# Fitting a nanobody to a DUF3237 protein

A surface that mixes aromatic rings, prolines and charged side chains poses a chemical problem: a binder has to cover the nonpolar parts without stranding the polar ones. The target here, a DUF3237 domain-containing protein from Alphaproteobacteria, offered such a surface across its β-strands and neighbouring loops. Every structure and outcome below was predicted by computer, and none was measured in an assay.

Target sequence: MTLSRRRAIGLIGAGLPLATAASRLEAEALPAPAAQQPRVYDQPGLEWVMDILPFCTAPESMGGKGGKNGDDQTAADGIREELWPIVGGTFYGRGIKGTVVPGGGDFPVVRPDGVEIIDALYRLRTDDGVQIIIHNMGPRYSENRFRLQPSFNVPGKKYAWLRESVFVATLIYPIPPEIPAPDFGPNANGRLIQVFRIT

Starting nanobody: QVQLVESGGGSVQAGGSLRLSCAASGYTDSDVYMAWFRQAPGKGDERVAVINLAIGLTNYADSVKGRFTISQDNAKNTVYLQMNSLKPEDTALYYCASWPPGVESRSDYNWGQGTQVTVSS

Folding the sequences together gives this model.
């Protein structure tokens, strides 16, 4: 099934009863692979390296906390911006584990075509005391799922592979019930982010 | 191949306690999660308790919170379920499972054969 690229916003005034609300553009899906695939000379793989469980409190809009200042309007350029404060969490993986340091945030935007992009910047702290800055961005994939490209700044040599590798990640919300998670109270909600190294 | 062997089941009066053990062999570091499940006669499987072996975090079914405790002994590759204040409703076949992050289907978990717990009133 191919998604349309039509810009619903600019075309709504053509006299037909399309959804007249400003809606995001519908991009065409990647076409199905041909019956014959090209030769692949270097087949990439994915290796799980860690899960990150960041916890956020309620979002705050550009017009104020939770949009309650009476101005939840999209900016003049059609972009919607929020802050989701990160209040803690945990991470664990191959040869690495520790906590999500409070004080970072996710600053998602909703583009004029309707696509939401998360854009999180925060710190991890390993059990042996190394602090890592993570920047993790990517678009919404489906209702409660994102596809992400995290990057890491890390001091020293022990975890240098974090700055020497290419990563992709998924995010799902809520955290699946079988996954143990820390409790940050009723006003904080976690995500499960799974990070993979390209091999 | 990971093998899981449960022990510690048996019969006990209501209000009593039992401690189940799940010993793992062939364990790999990638199997981060271990859990206890139970199946009562004529009922579906219930996830009773889960532990993340890497960081020690646990999660419990509402029906057992405050009465059951999952724990680990890394030196013995063993996970325990301490069951206190047992009720007749806790009567079930108890079995353990292990799996790595990212496994979505329970059919892909490693499963033990189970140990019977019977709680008489």
């Amino acid at each position: 099934m191919t998604l349309s690229r039509r810009r619903a916003i600019g075309l709504i005034g053509a006299g037909l009863p399309l959804a007249t609300a400003a809606s995001r553009l519908e991009a065409e899906a990647l076409p199905a692979p041909a019956a014959q695939q090209p030769r692949v000379y270097d087949q990439p793989g994915l290796e799980w390296v860690m899960d990150i469980l960041p916890f956020c409190t309620a979002p705050e809009s550009m017009g104020g906390k939770g949009g309650k200042n009476g101005d939840d309007q999209t900016a003049a350029d059609g972009i919607r911006e929020e802050l989701w404060p990160i209040v803690g969490g945990t991470f664990y993986g191959r040869g690495i584990k520790g906590t999500v340091v409070p004080g970072g945030g996710d600053f998602p935007v909703v583009r004029p075509d309707g696509v939401e992009i998360i854009d999180a910047l925060y710190r991890l702290r390993t059990d042996d005391g190394v602090q890592i800055i993570i920047h993790n961005m990517g678009p919404r994939y489906s209702e409660n799922r994102f596809r992400l490209q995290p990057s890491f700044n890390v001091p020293g040599k022990k975890y240098a592979w974090l700055r020497e590798s290419v990563f992709v990640a998924t995010l799902i919300y809520p955290i699946p019930p079988e996954i143990p998670a820390p409790d940050f109270g009723p006003n904080a909600n976690g995500r499960l982010i799974q990070v993979f190294r390209i091999t | 191949q990971v093998q899981l062997v449960e022990s510690g089941g048996g019969s006990v009066q209501a209000g009593g306690s039992l401690r189940l053990s799940c010993a793992a062999s062939g364990y790999t570091d990638s199997d981060v999660y271990m859990a206890w499940f139970r199946q009562a006669p004529g009922k579906g499987d219930e996830r009773v308790a889960v532990i993340n072996l890497a960081i020690g975090l646990t999660n419990y079914a509402d029906s057992v919170k405050g009465r059951f405790t999952i724990s680990q002994d890394n030196a013995k590759n063993t996970v325990y379920l301490q069951m206190n204040s047992l009720k007749p409703e806790d009567t079930a076949l108890y079995y353990c499972a292990s799996w790595p992050p990212g496994v979505e289907s329970r059919s892909d978990y490693n499963w033990g054969q189970g140990t019977q717990v019977t709680v008489s009133s």

Residues are numbered sequentially along each chain, not by an antibody scheme. Each trial made one substitution in the parent sequence, meaning the leading design at that point, and was compared with it.

## Trial 1: I55M

The binder's Ile55, in CDR2, lay against the target's Thr90, Tyr92 and Lys97. When methionine took its place, predicted affinity fell, and the parent sequence was kept.

The variant could not be placed reliably, so its contacts were unknown. A branched side chain may have suited this strand surface better than a flexible one.

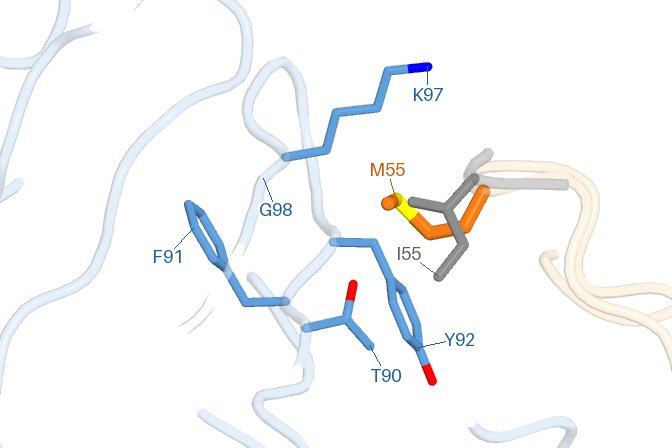
I55M near the target's Thr90, Tyr92 and Lys97, with the old side chain gray, the new one orange and target residues blue. Each close-up shows one of several predicted models, with close polar atoms joined by dashes; a bond that most other predictions lack is treated as absent in the text.

## Trial 2: A54V

The binder's Ala54, also in CDR2, made a backbone hydrogen bond to the target's Lys97. With valine, predicted binding moved upward, and A54V entered the parent sequence.

Val54 kept that bond and added packing against the target's Tyr92 and Lys97, while binder Val32 reached target Trp48. The extra methyl groups probably covered nonpolar surface that alanine had left open.

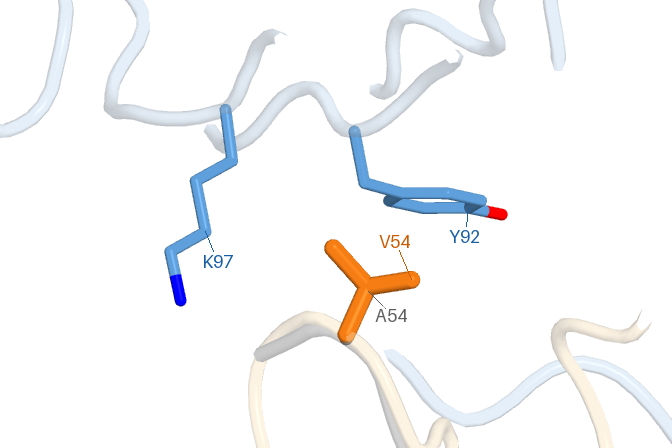
A54V beside the target's Tyr92 and Lys97.

## Trial 3: E104L

The binder's Glu104, in CDR3, had no consistent contact with the target at this stage. Compared with the parent sequence, the leucine variant showed a loss of predicted affinity and was dropped.

Leu104 found no lasting partner either, and binder Ile55 lost touch with target Thr90. These contacts did not clearly explain the loss.

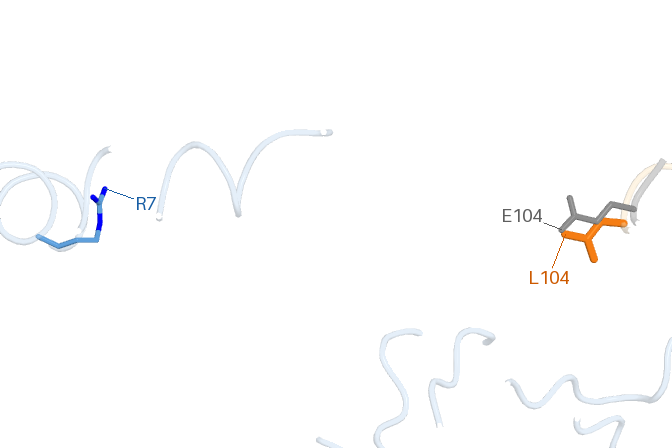
E104L, shown with the target's Arg7.

## Trial 4: Y33I

The binder's Tyr33, in CDR1, hydrogen-bonded to the target's Asp51 and Tyr92 and rested against Tyr92, Ile179 and Pro180. The isoleucine variant was expected to bind more tightly than the parent sequence, and Y33I was carried forward.

Ile33 only grazed the target's Glu178 and Pro180, but binder Arg47 now met target Pro177, and binder Trp99 settled against Glu178. Removing the ring may have let these neighbours sit better on the target loop, outweighing the lost hydrogen bonds.

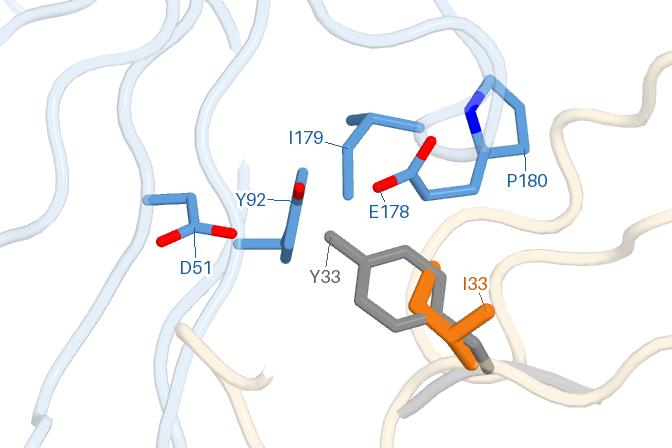
Y33I among the target's Asp51, Tyr92, Glu178, Ile179 and Pro180.

## Trial 5: V32F

The binder's Val32, in CDR1, touched the target's Trp48 and Tyr92. Against the parent sequence, the computed outcome for phenylalanine was strongly negative, so valine stayed.

No dependable binding arrangement emerged. Aromatic neighbours can favor another ring, but here there may have been no room for one.

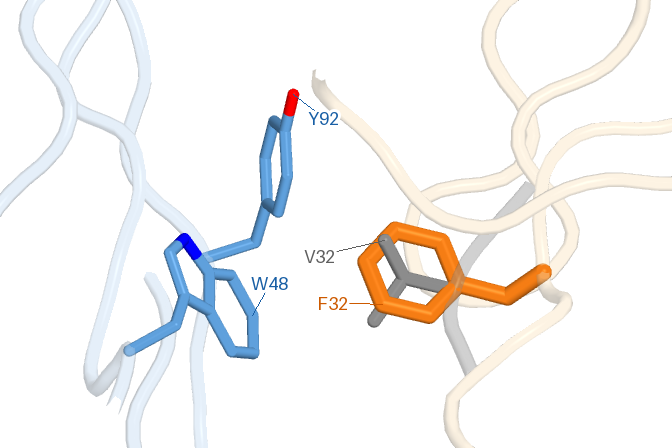
V32F beside the target's Trp48 and Tyr92.

## Trial 6: W99I

The binder's Trp99, in CDR3, leaned on the target's Glu178. When isoleucine replaced it, predicted affinity rose sharply, and W99I joined the parent sequence.

Ile99 still touched Glu178, which now formed a salt bridge with the binder's framework residue Arg47. Binder Gly102 also gained a backbone hydrogen bond to target Gln194. A compact, nonpolar side chain probably preserved the packing while leaving space for these polar pairs.

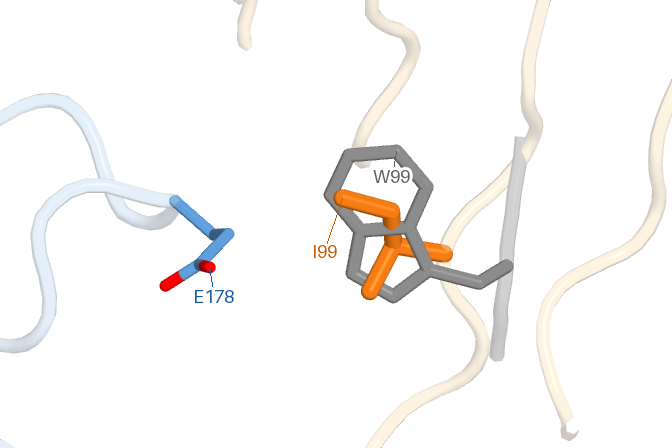
W99I beside the target's Glu178.

## Trial 7: V50P

The binder's Val50, in CDR2, sat against the target's Glu178 and Pro180. With proline, predicted binding moved in neither direction to speak of, and the parent sequence stood.

Pro50 touched the same residues, and binder Arg106 gained a salt bridge to Glu178 without evident benefit. Proline is close to valine in size and probably filled the same space.

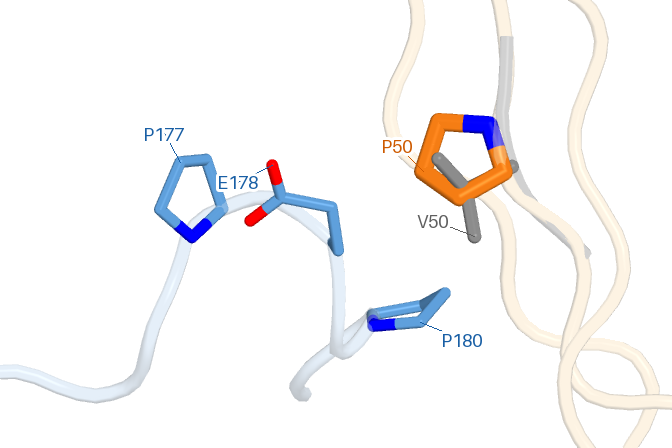
V50P near the target's Pro177, Glu178 and Pro180.

## Trial 8: N52F

The binder's Asn52, in CDR2, lay against the target's Tyr92. Relative to the parent sequence, the phenylalanine variant showed a large loss of predicted affinity and was discarded.

Phe52 touched the target's Thr90, Tyr92, Pro180, Ala181 and Pro182, but the nanobody had docked differently. The ring probably did not fit the original arrangement, and its broader contact did not compensate.

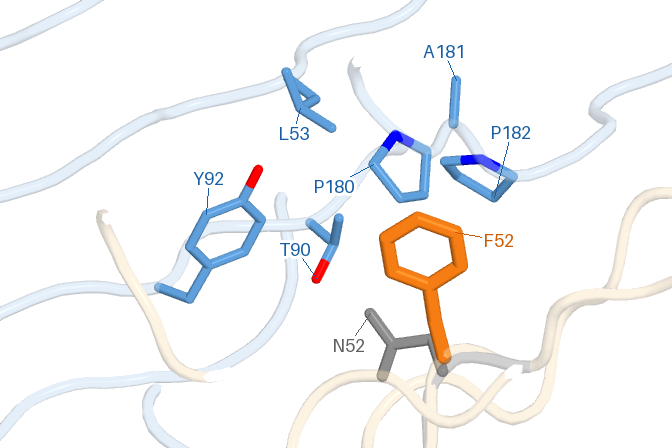
N52F, with the old binder overlaid on the new pose, near the target's Thr90, Tyr92, Pro180, Ala181 and Pro182.

## Trial 9: Y109L

The binder's Tyr109, in CDR3, only brushed the target's Glu178. The leucine variant was expected to bind less tightly than the parent sequence, so tyrosine remained.

Leu109 made no persistent target contact, and the salt bridge from binder Arg47 to Glu178 disappeared. The tyrosine may have helped position that pair.

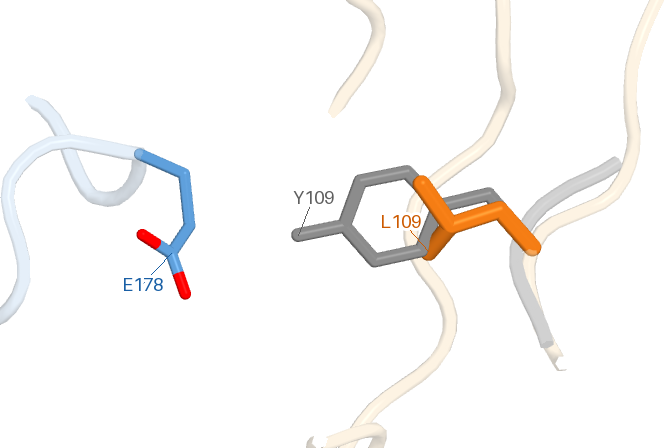
Y109L near the target's Glu178.

## Trial 10: V50Y

This substitution put tyrosine at the binder's Val50, which touched the target's Glu178 and Pro180. The computed result was far less favorable for binding than the parent sequence, and it was set aside.

Tyr50 kept both contacts, but Glu178 lost its packing with binder Arg47 and Ile99, along with the Arg47 salt bridge. Unlike the small proline, the ring probably crowded its neighbours off the glutamate.

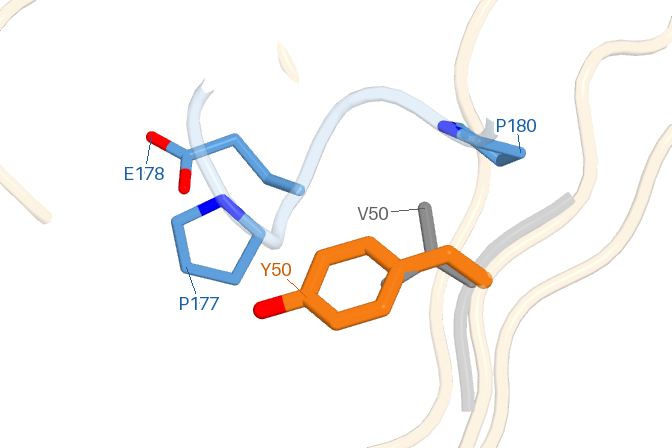
V50Y near the target's Pro177, Glu178 and Pro180.

## Trial 11: N59L

The binder's Asn59, in CDR2, hydrogen-bonded to the backbone of the target's Pro177 and touched Pro180. When leucine went in, predicted affinity fell steeply, and asparagine was retained.

Leu59 still met Pro180 but had no polar group to make the bond. Binder Val50 lost contact with target Glu178, and a salt bridge that the parent sequence made between binder Glu104 and target Arg145 also went. Since the two side chains are similar in size, the amide probably served as an anchor.

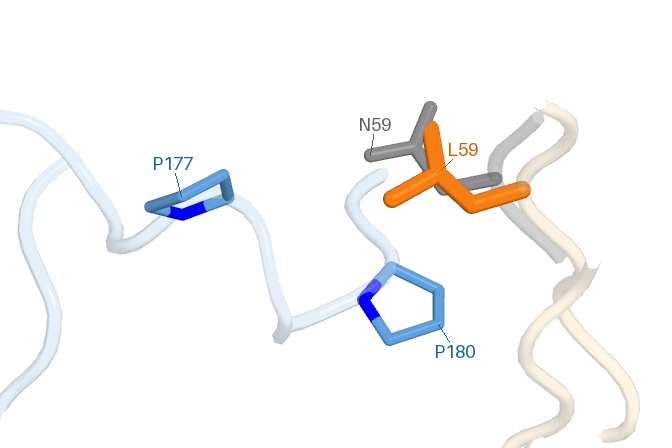
N59L beside the target's Pro177 and Pro180.

## Trial 12: V50F

Here phenylalanine replaced the binder's Val50, the neighbour of the target's Glu178 and Pro180. Predicted binding went sharply downward, leaving the parent sequence unchanged.

The nanobody adopted another pose, with Phe50 against the target's Ser142 and Arg145. Both aromatic residues had fared badly where proline was tolerated, suggesting that bulk, rather than tyrosine's hydroxyl, was the problem.

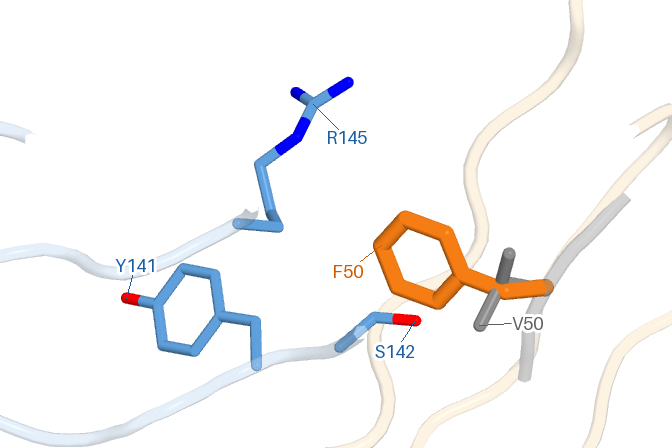
V50F, with the old binder overlaid on the new pose, near the target's Tyr141, Ser142 and Arg145.

## Trial 13: I99F

The binder's Ile99 rested against the target's Glu178. In comparison with the parent sequence, the phenylalanine variant showed a large drop in predicted affinity and was not kept.

Phe99 still touched Glu178, so the contacts offered no explanation. Together with the tryptophan result, the drop suggested that rings fitted poorly here.

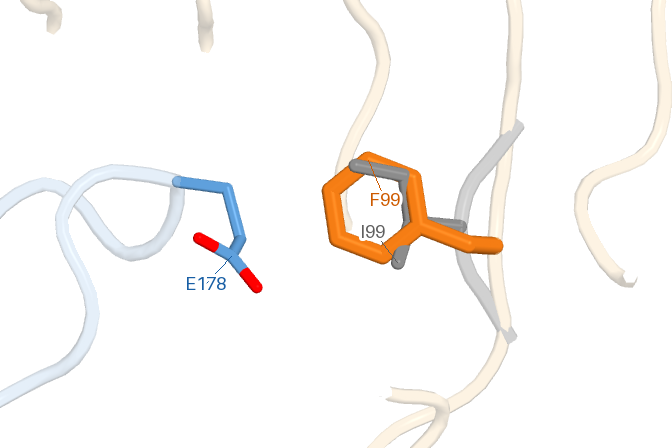
I99F beside the target's Glu178.

## Trial 14: I99Q

This substitution offered the target's Glu178 a polar glutamine in place of the binder's Ile99. The variant was expected to bind far less tightly than the parent sequence, so isoleucine stayed.

Gln99 made only glancing contact with Glu178. Binder Arg47 lost target Pro177, binder Asn59 lost target Pro180, and binder Glu104 lost its salt bridge to target Arg145. Being smaller than a ring was apparently not enough: isoleucine's branched, nonpolar shape probably mattered too.

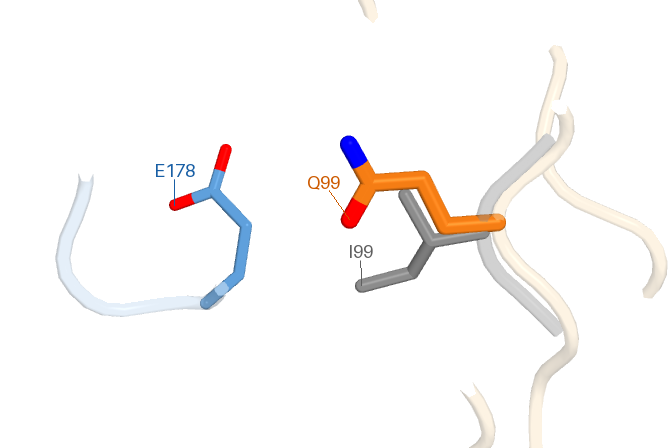
I99Q beside the target's Glu178.

## Trial 15: D29E

The binder's Asp29, in CDR1, lay against the target's Arg94 and formed a salt bridge with it. For glutamate, the computed effect on binding was essentially flat, and the parent sequence was retained.

Glu29 made the same contacts. The long, flexible arginine could presumably reach either carboxylate.

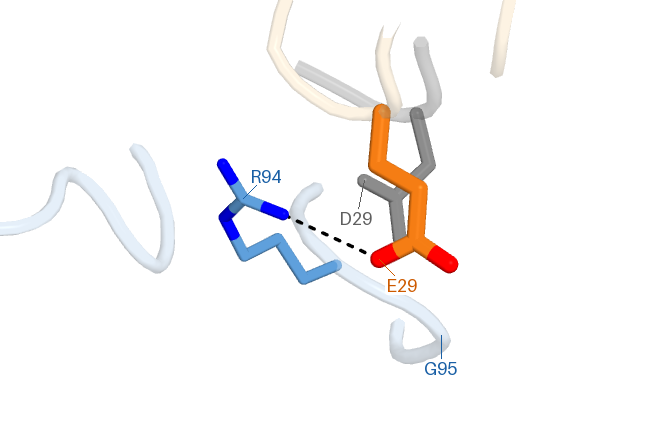
D29E near the target's Arg94 and Gly95.

## The final design: Y33I+A54V+W99I

The best design came from trial 6. Its interface was modelled with confidence, and it was predicted to bind far better than the starting nanobody.

Final nanobody: QVQLVESGGGSVQAGGSLRLSCAASGYTDSDVIMAWFRQAPGKGDERVAVINLVIGLTNYADSVKGRFTISQDNAKNTVYLQMNSLKPEDTALYYCASIPPGVESRSDYNWGQGTQVTVSS

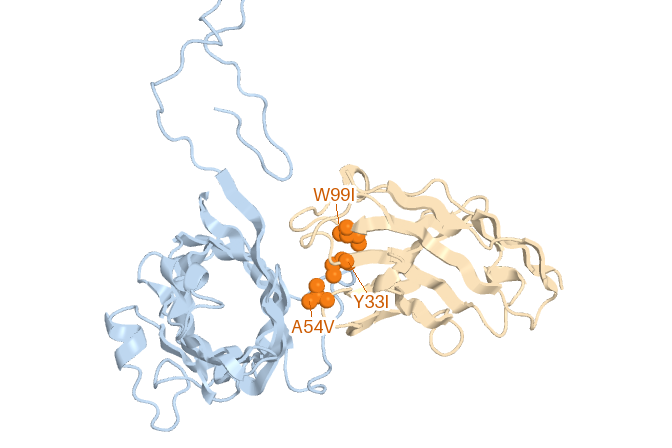
The whole final complex, with the target pale blue, the binder pale orange and side chains that differ from the start as orange spheres.

## What this target wants from a binder

On the target's strands, the predictions favored compact, branched hydrophobes: binder Val32 against Trp48 and Tyr92, and binder Val54 and Ile55 against Tyr92 and Lys97. Along the target loop from Pro177 to Pro182, they favored isoleucine at binder positions 33 and 99 and a small residue, valine or proline, at 50. Binder Leu57 also covered this loop but was never varied.

The favored design secured this packing with polar pairs. Binder Asn59 bonded to the backbone of target Pro177, and binder Gly102 used its backbone to bond to target Gln194. Binder Arg47 paired with target Glu178, apparently helped by binder Tyr109, and binder Glu104 paired with target Arg145. Either acidic residue at binder position 29 suited target Arg94.

The predictions disfavored aromatic rings at binder positions 32, 33, 50, 52 and 99, methionine at 55, glutamine at 99, and leucine at 59, 104 or 109. Above all, they favored side chains that fitted closely and left room for their neighbours to reach the target's Glu178.